Substitutions in a nanobody against a DUF6894 protein

The target was the DUF6894 domain-containing protein from Devosia oryzisoli.

Target sequence: MHCAAGTGKHAKMPTFYFSIHQADGSISDDLIGSDFGSAQQARDQATQALSEMAMDIRPERGVTRIEIRVRDATGREIARRSAQFDAEDFEVE

Starting nanobody, numbered sequentially along the chain: QVQLVETGGGLVQPGGSLRLSCTASGFTSSIFLLTWYRQAPGKQRELVAVIWYSSGSSNYTDSVRGRFTISRDNTKNMVYLQMNSLKPEDTAVYYCNVNYSSSWGQGTQVTVSS

Modelled complex:
């Protein structure tokens, strides 16, 4: 289903906003946005970003989670990417 | 872990220019995002400029658009912020960040005053 706002206007790269929910519970909101060629390119960027951020996490015992949320210029969430590490040690006899 | 070092701040007159530099180290990941933030006295830290590493796509908060330029050095892990036509309201401590790191440097002070 197409929802077009206006017709015959100038082609412009759409803008997307990335909010980061860090492992320590902090949240970084993106109030600036960045232009991508398509929603899918923004989604792919979020996947790459999550993978790179996960690589620098040093998970400890318990649950560690990070999440990236992507919104378009109307505020609609178009993607969510998350990684969770569950670490549990068992006794050795 | 991640270490960030900002340099290049100073005292300048309105209309002046400064070039800030940032070096980043101590991470395993590939760089995908470079950012600059600033924090004025009594205010919260705000995002000023972003650049995505692969695409080179960049953007700015409205108050600095057309005056500030974020860039990266393709030969080193360095990011720059060229600040032109500086105004008193640009006075702040400026911080860089890489990959949305939760680690922060000490920042570099920029003071715009006559």

All structures were computed, and each effect reflects a model's assessment of the interface rather than a measurement.

The first variant, F32W/N59P, was predicted to weaken binding. In CDR1, tryptophan lay against the same target helix residues as the phenylalanine it replaced: A49, E52 and M53. In CDR2, proline stayed against the target's loop but lacked the amide through which N59 could hydrogen-bond to the backbone of target I32 and G33, a plausible cost. Binder S57 also lost its bond to target D35, while binder S54 gained one to Q45. The starting nanobody remained the template, the best design so far and the basis for the next variant.

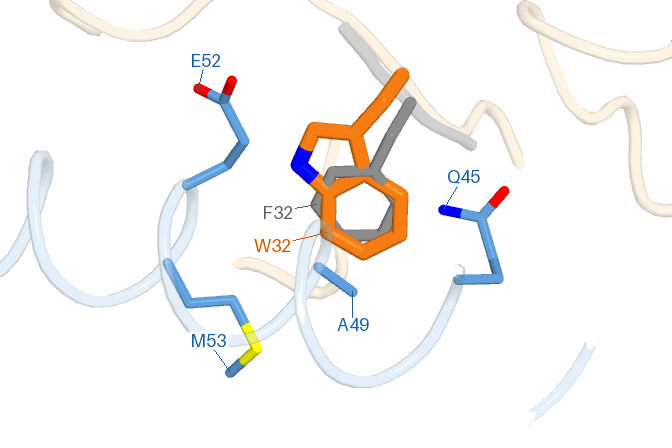
F32W beside target Q45, A49, E52 and M53, with the old side chain gray, the new one orange and target residues blue. Dashes in these pictures mark polar contacts in a single prediction; some don't hold up in repeat predictions, and the text doesn't count them.

F32H/S101D was much less likely to bind, by the model, and was dropped. The complex could not be modelled reliably, so its contacts were unknown. Histidine may have been too polar for the patch around target A49 and M53. Aspartate, meanwhile, added a negative charge to CDR3 where serine had only grazed target Q22.

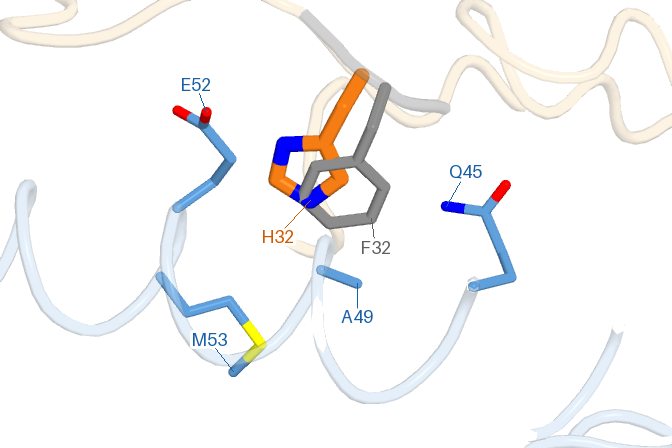
F32H with target Q45, A49, E52 and M53.

The pair F32N/W52T was predicted to diminish binding sharply, leaving the template unchanged. W52 in CDR2 had rested against target F18, S34, F36 and Q45 and hydrogen-bonded to S34. No dependable structure emerged, but small polar side chains probably could not cover the surfaces that the rings of binder F32 and W52 had buried.

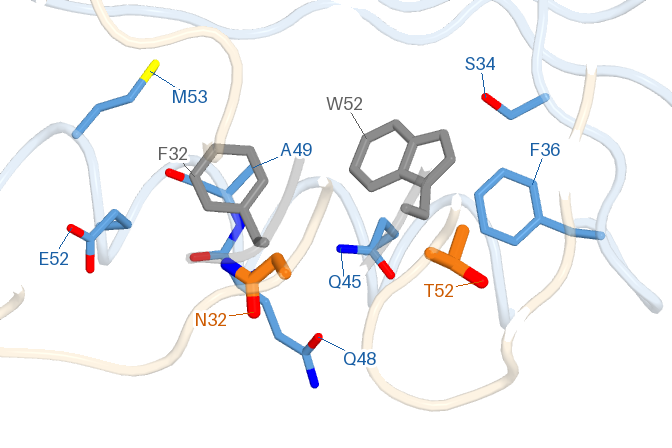
F32N/W52T among target S34, F36, Q45, A49, E52 and M53.

With T28I/Y100F, binding was predicted to weaken, and the template stayed. In CDR1, position 28 lost its backbone hydrogen bond to target D56, and neighbouring S29 no longer leaned on E52. In CDR3, F100 kept the tyrosine's contact with target I20 and its backbone bond to Q22, but touched target S28 instead of M53. Loosening of either loop could have been responsible.

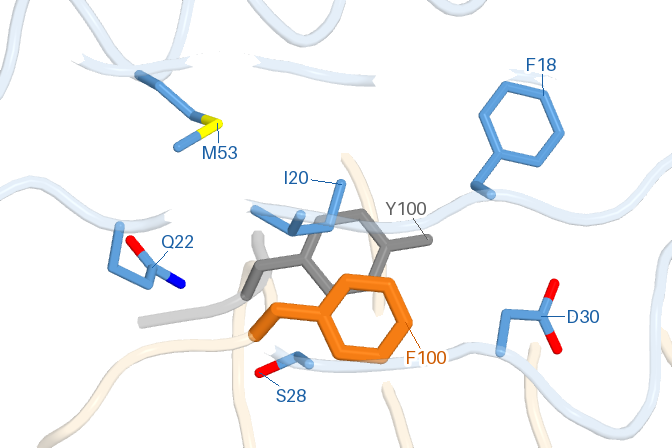
Y100F near target F18, I20, Q22, S28 and M53.

F27V/W52F was predicted to weaken binding greatly and was discarded. The model could not place this nanobody with confidence. Because F27 in CDR1 had only brushed target D56, suspicion fell more on position 52: phenylalanine is aromatic, but it offers less surface than tryptophan and has no side-chain donor for a hydrogen bond to target S34.

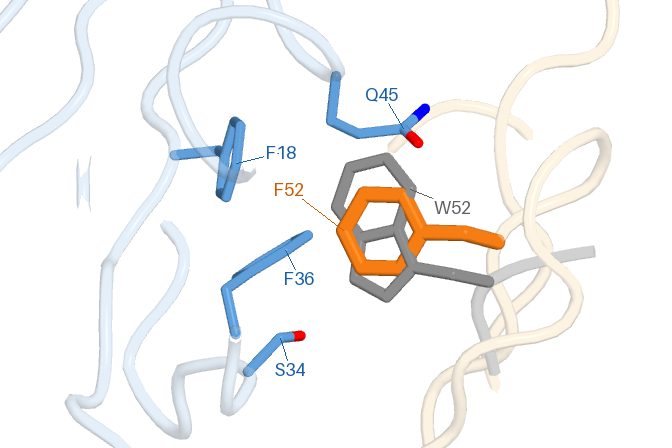
W52F beside target F18, S34, F36 and Q45.

The CDR2 substitutions V50N/N59D made the nanobody less likely to bind, by the model, and were not kept. Position 50 remained at the fringe of target G33 and S34. D59 lost the asparagine's bonds to the target backbone and sat near the like charge of target D35, suggesting that repulsion had replaced a good fit. Binder S57 also let go of D35. New bonds from binder T28 to target M55 and D56, and from S54 to target Q45, did not compensate.

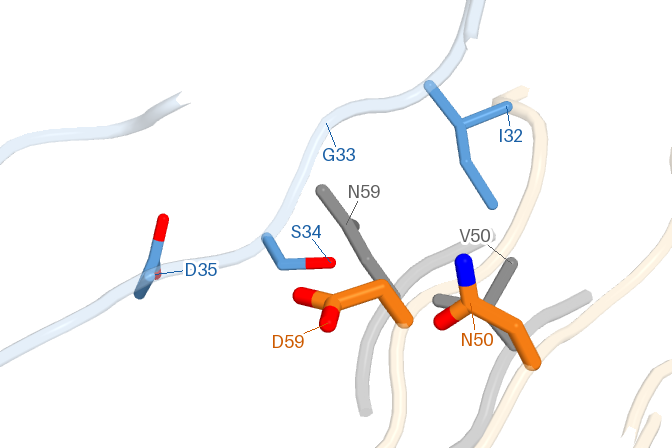
V50N/N59D alongside target I32, G33, S34 and D35.

For W52Q/Y100M, binding was predicted to diminish steeply, so the template stood. Flexible side chains replaced the rings that had met target F18 and F36 at one site and I20 and M53 at another. Losing those broad, rigid surfaces was a reasonable explanation, although the modelled complex was too uncertain to confirm it.

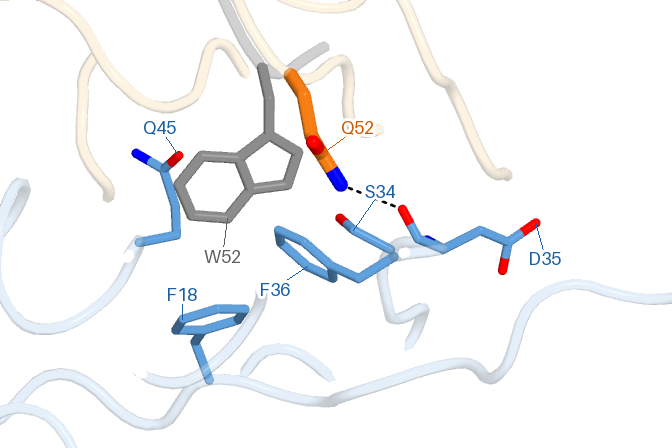
W52Q with target F18, S34, D35, F36 and Q45.

S55T, in CDR2, was predicted to boost binding and became the new template. Threonine keeps serine's hydroxyl and adds a methyl group. Neither residue made a stable target contact in this comparison, and binder S57 lost its bond to the backbone of target D35, so the contacts did not explain the gain.

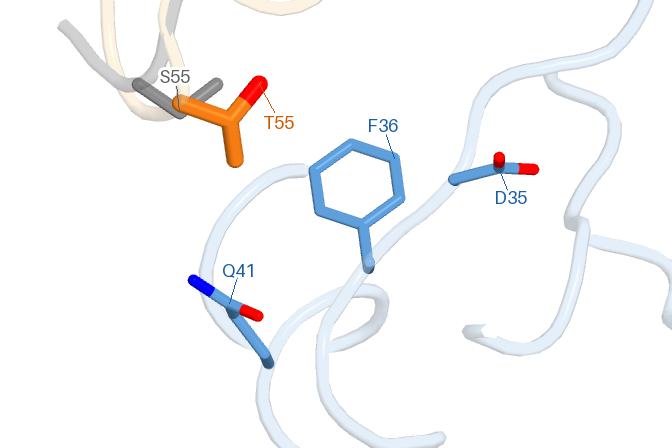
S55T near target D35, F36 and Q41.

Built on that template, F32Y/N99E was far less likely to bind, by the model, and was set aside. It yielded no trustworthy arrangement of the two proteins. The tyrosine hydroxyl may have fitted poorly against the target helix. Alternatively, glutamate in CDR3, where N99 had skimmed target M53, may have brought an unwelcome charge toward target E52.

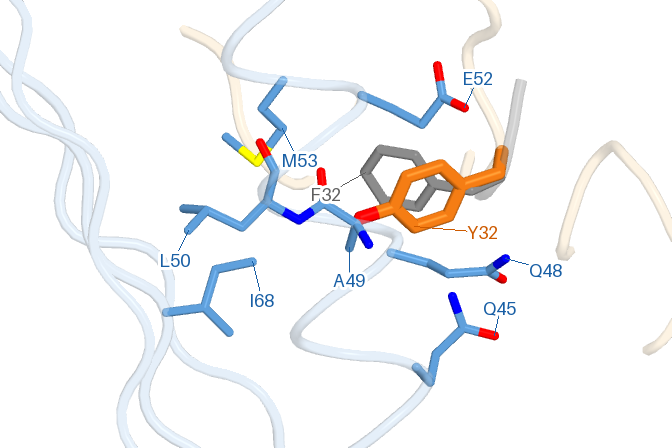
F32Y laid onto the template's pose, with target Q48, A49, L50, E52, M53 and I68.

F27Y was predicted to leave binding about the same and was not adopted. Both rings made only glancing contact with target D56, so the added hydroxyl apparently had little to gain or disturb at this edge of CDR1.

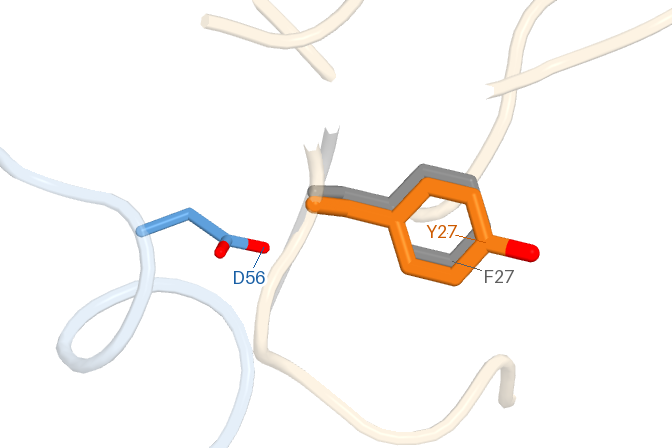
F27Y beside target D56.

In CDR3, Y100F/S101A was about as likely to bind as the template, by the model, and was not carried forward. This time F100 preserved the contacts with target I20 and M53 as well as the backbone bond to Q22, while A101, like serine, scarcely reached Q22. The tyrosine hydroxyl thus seemed dispensable, which pointed tentatively to T28I as the liability in T28I/Y100F.

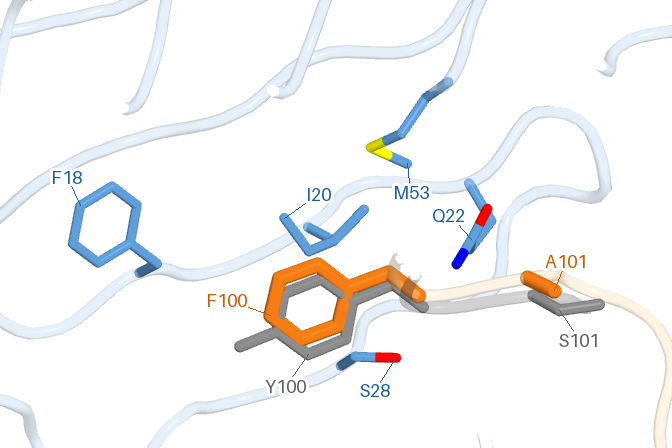
Y100F/S101A with target F18, I20, Q22, S28 and M53.

S29D/S102T was predicted to diminish binding, and the template was retained. Binder S29 had nestled against target E52 and hydrogen-bonded to D56. Aspartate gave up those interactions and put a negative charge close to both acidic residues, and binder T28 lost its bond to D56 too. Repulsion in CDR1 probably outweighed anything gained in CDR3, where T102 made fuller contact with target Q22 than serine had.

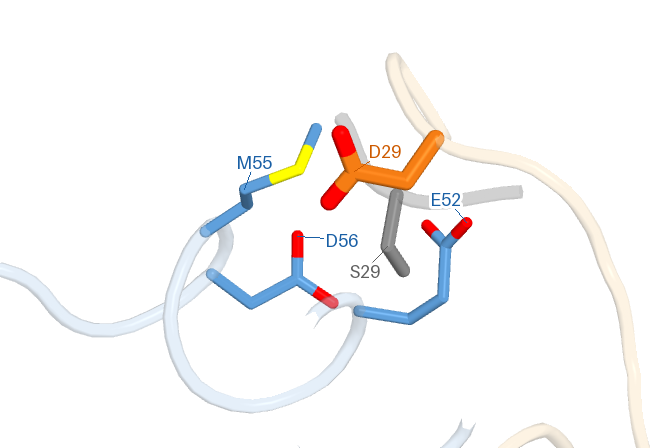
S29D near target E52, M55 and D56.

On its own, Y100K was predicted to weaken binding severely and was rejected. Lysine still touched target I20, held the backbone bond to Q22 and even added a hydrogen bond to target S28, but it no longer reached M53. A slender, charged side chain appeared to be a poor replacement for a ring on this hydrophobic patch.

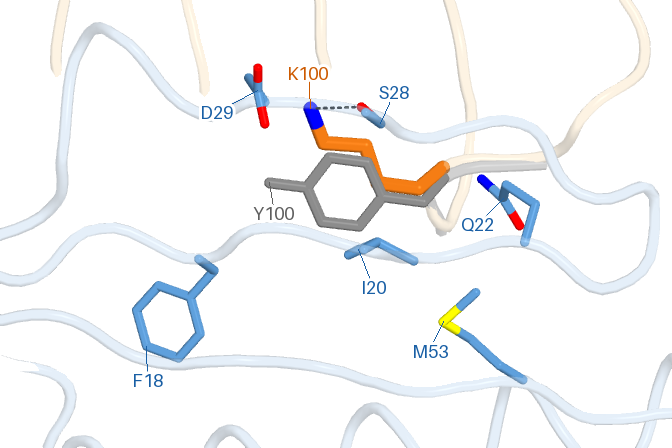
Y100K among target F18, I20, Q22, S28, D29 and M53.

S29K left the nanobody less likely to bind, by the model, and was not kept. A positive charge might seem suited to target E52 and D56, yet lysine lay along E52 and M55 without the serine's bonds to D56. Binder T28 and S30 lost their backbone bonds to the helix and F32 lost contact with target M53, although S57 regained its bond to D35. With both charges disfavored, position 29 seemed to need a small residue that let CDR1 sit close.

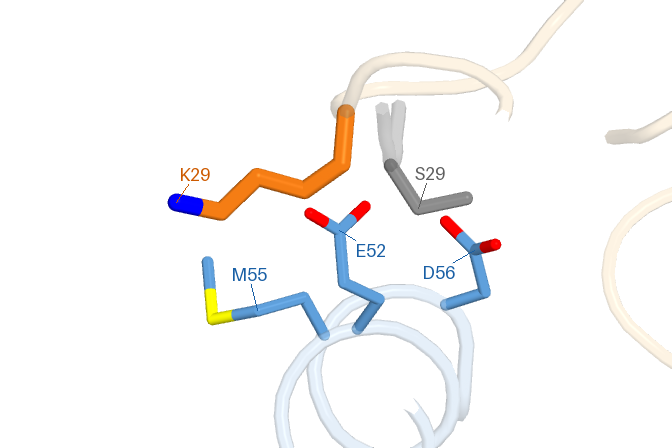
S29K beside target E52, M55 and D56.

F32I/V50M was predicted to have little effect on binding, so the template held. The binder's new isoleucine touched target Q48, A49 and E52, giving up M53, and M50 reached target I32 more fully than valine had. Binder V2 and W52 gained contacts with target D56 and A49, respectively. Position 32 apparently did not require a ring, though opposing effects of the two substitutions could have cancelled.

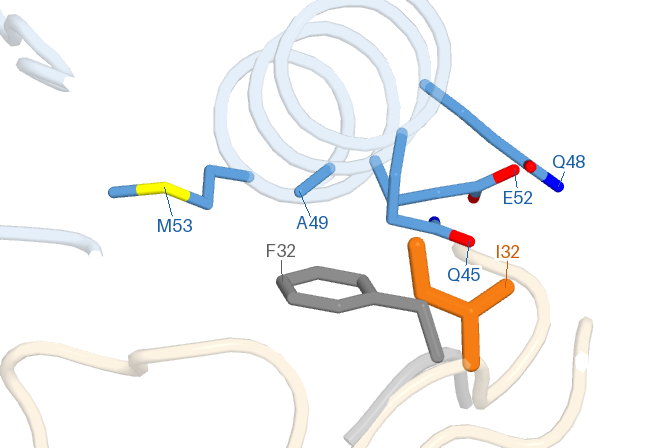
F32I with target Q45, Q48, A49, E52 and M53.

Together, S30N/S102T were predicted to strengthen binding, and they joined S55T in the template. In CDR1, N30 kept the serine's backbone bond to target E52 while its longer side chain lay against that glutamate and hydrogen-bonded to it. T102, with its extra methyl group, again turned a marginal contact with target Q22 into a close one. Either change, or both, could have supplied the gain.

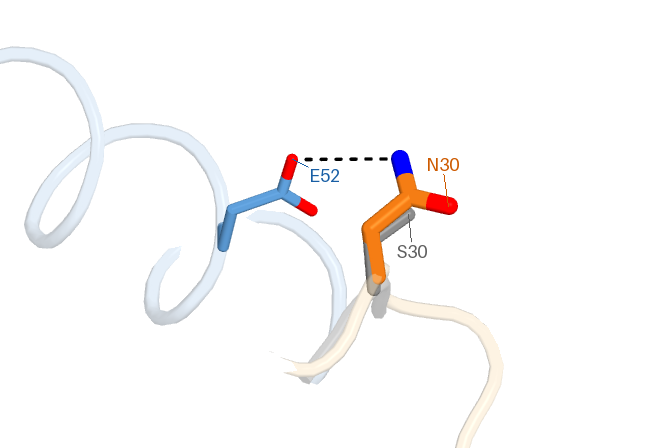
S30N beside target E52.

N30S/F32I was predicted to boost binding further and became the template. Restoring serine left position 30 with only its backbone bond to target E52, and isoleucine at binder position 32 again exchanged target M53 for Q48. Binder T28 and S29 lost their backbone bonds to D56, but S29 gained a hydrogen bond to E52, N99 settled against E52, and S57 bonded to the backbone of target D35. The smaller, branched side chain may have let the loops seat differently, although it was never tested alone.

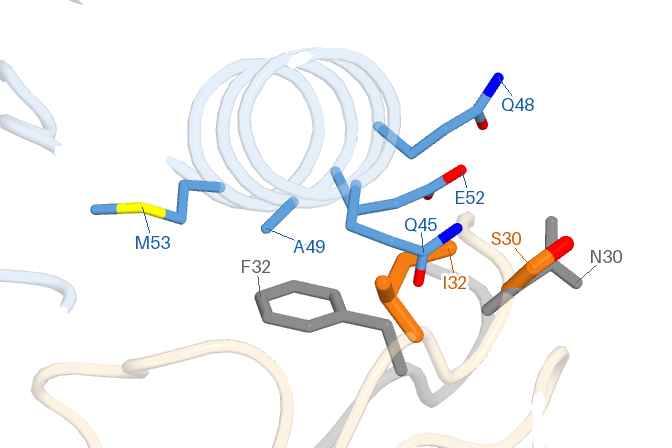
N30S/F32I with target Q45, Q48, A49, E52 and M53.

The best design overall carried F32I/S55T/S102T. By the model, it was far more likely to bind than the starting nanobody, and its interface was predicted with confidence. In this complex, binder T55 rested against target F36.

Final sequence: QVQLVETGGGLVQPGGSLRLSCTASGFTSSIILLTWYRQAPGKQRELVAVIWYSTGSSNYTDSVRGRFTISRDNTKNMVYLQMNSLKPEDTAVYYCNVNYSTSWGQGTQVTVSS

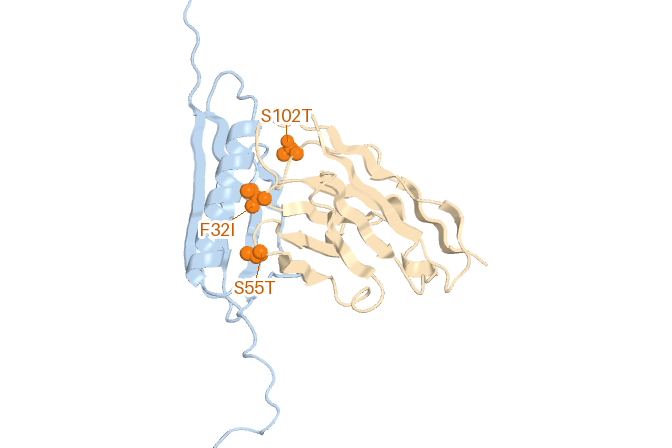
The whole final complex, with the target pale blue, the nanobody pale orange and side chains that differ from the start as orange spheres.

Against this target, the predictions favored hydrophobic anchors at binder positions 32, 52 and 100. Position 32 suited isoleucine or phenylalanine against the target helix around A49 and E52. Position 52 did best with tryptophan against target F18, S34, F36 and Q45, although replacements at both positions always came with a second substitution. Position 100 suited an aromatic ring over target I20 and M53, with or without a hydroxyl.

Around those anchors, the predictions favored compact, neutral, polar side chains: serine at 29 beside the acidic helix, asparagine at 59 to bond with the backbone of target I32 and G33, threonine at 55, and probably threonine at 102 against target Q22. Framework residues L47 and T61, never varied, also lay against target I32. The changes to avoid, by the model, were acidic residues near target D35, E52 or D56, lysine at binder position 29 or 100, more polar or bulkier residues at 32, and smaller ones at 52.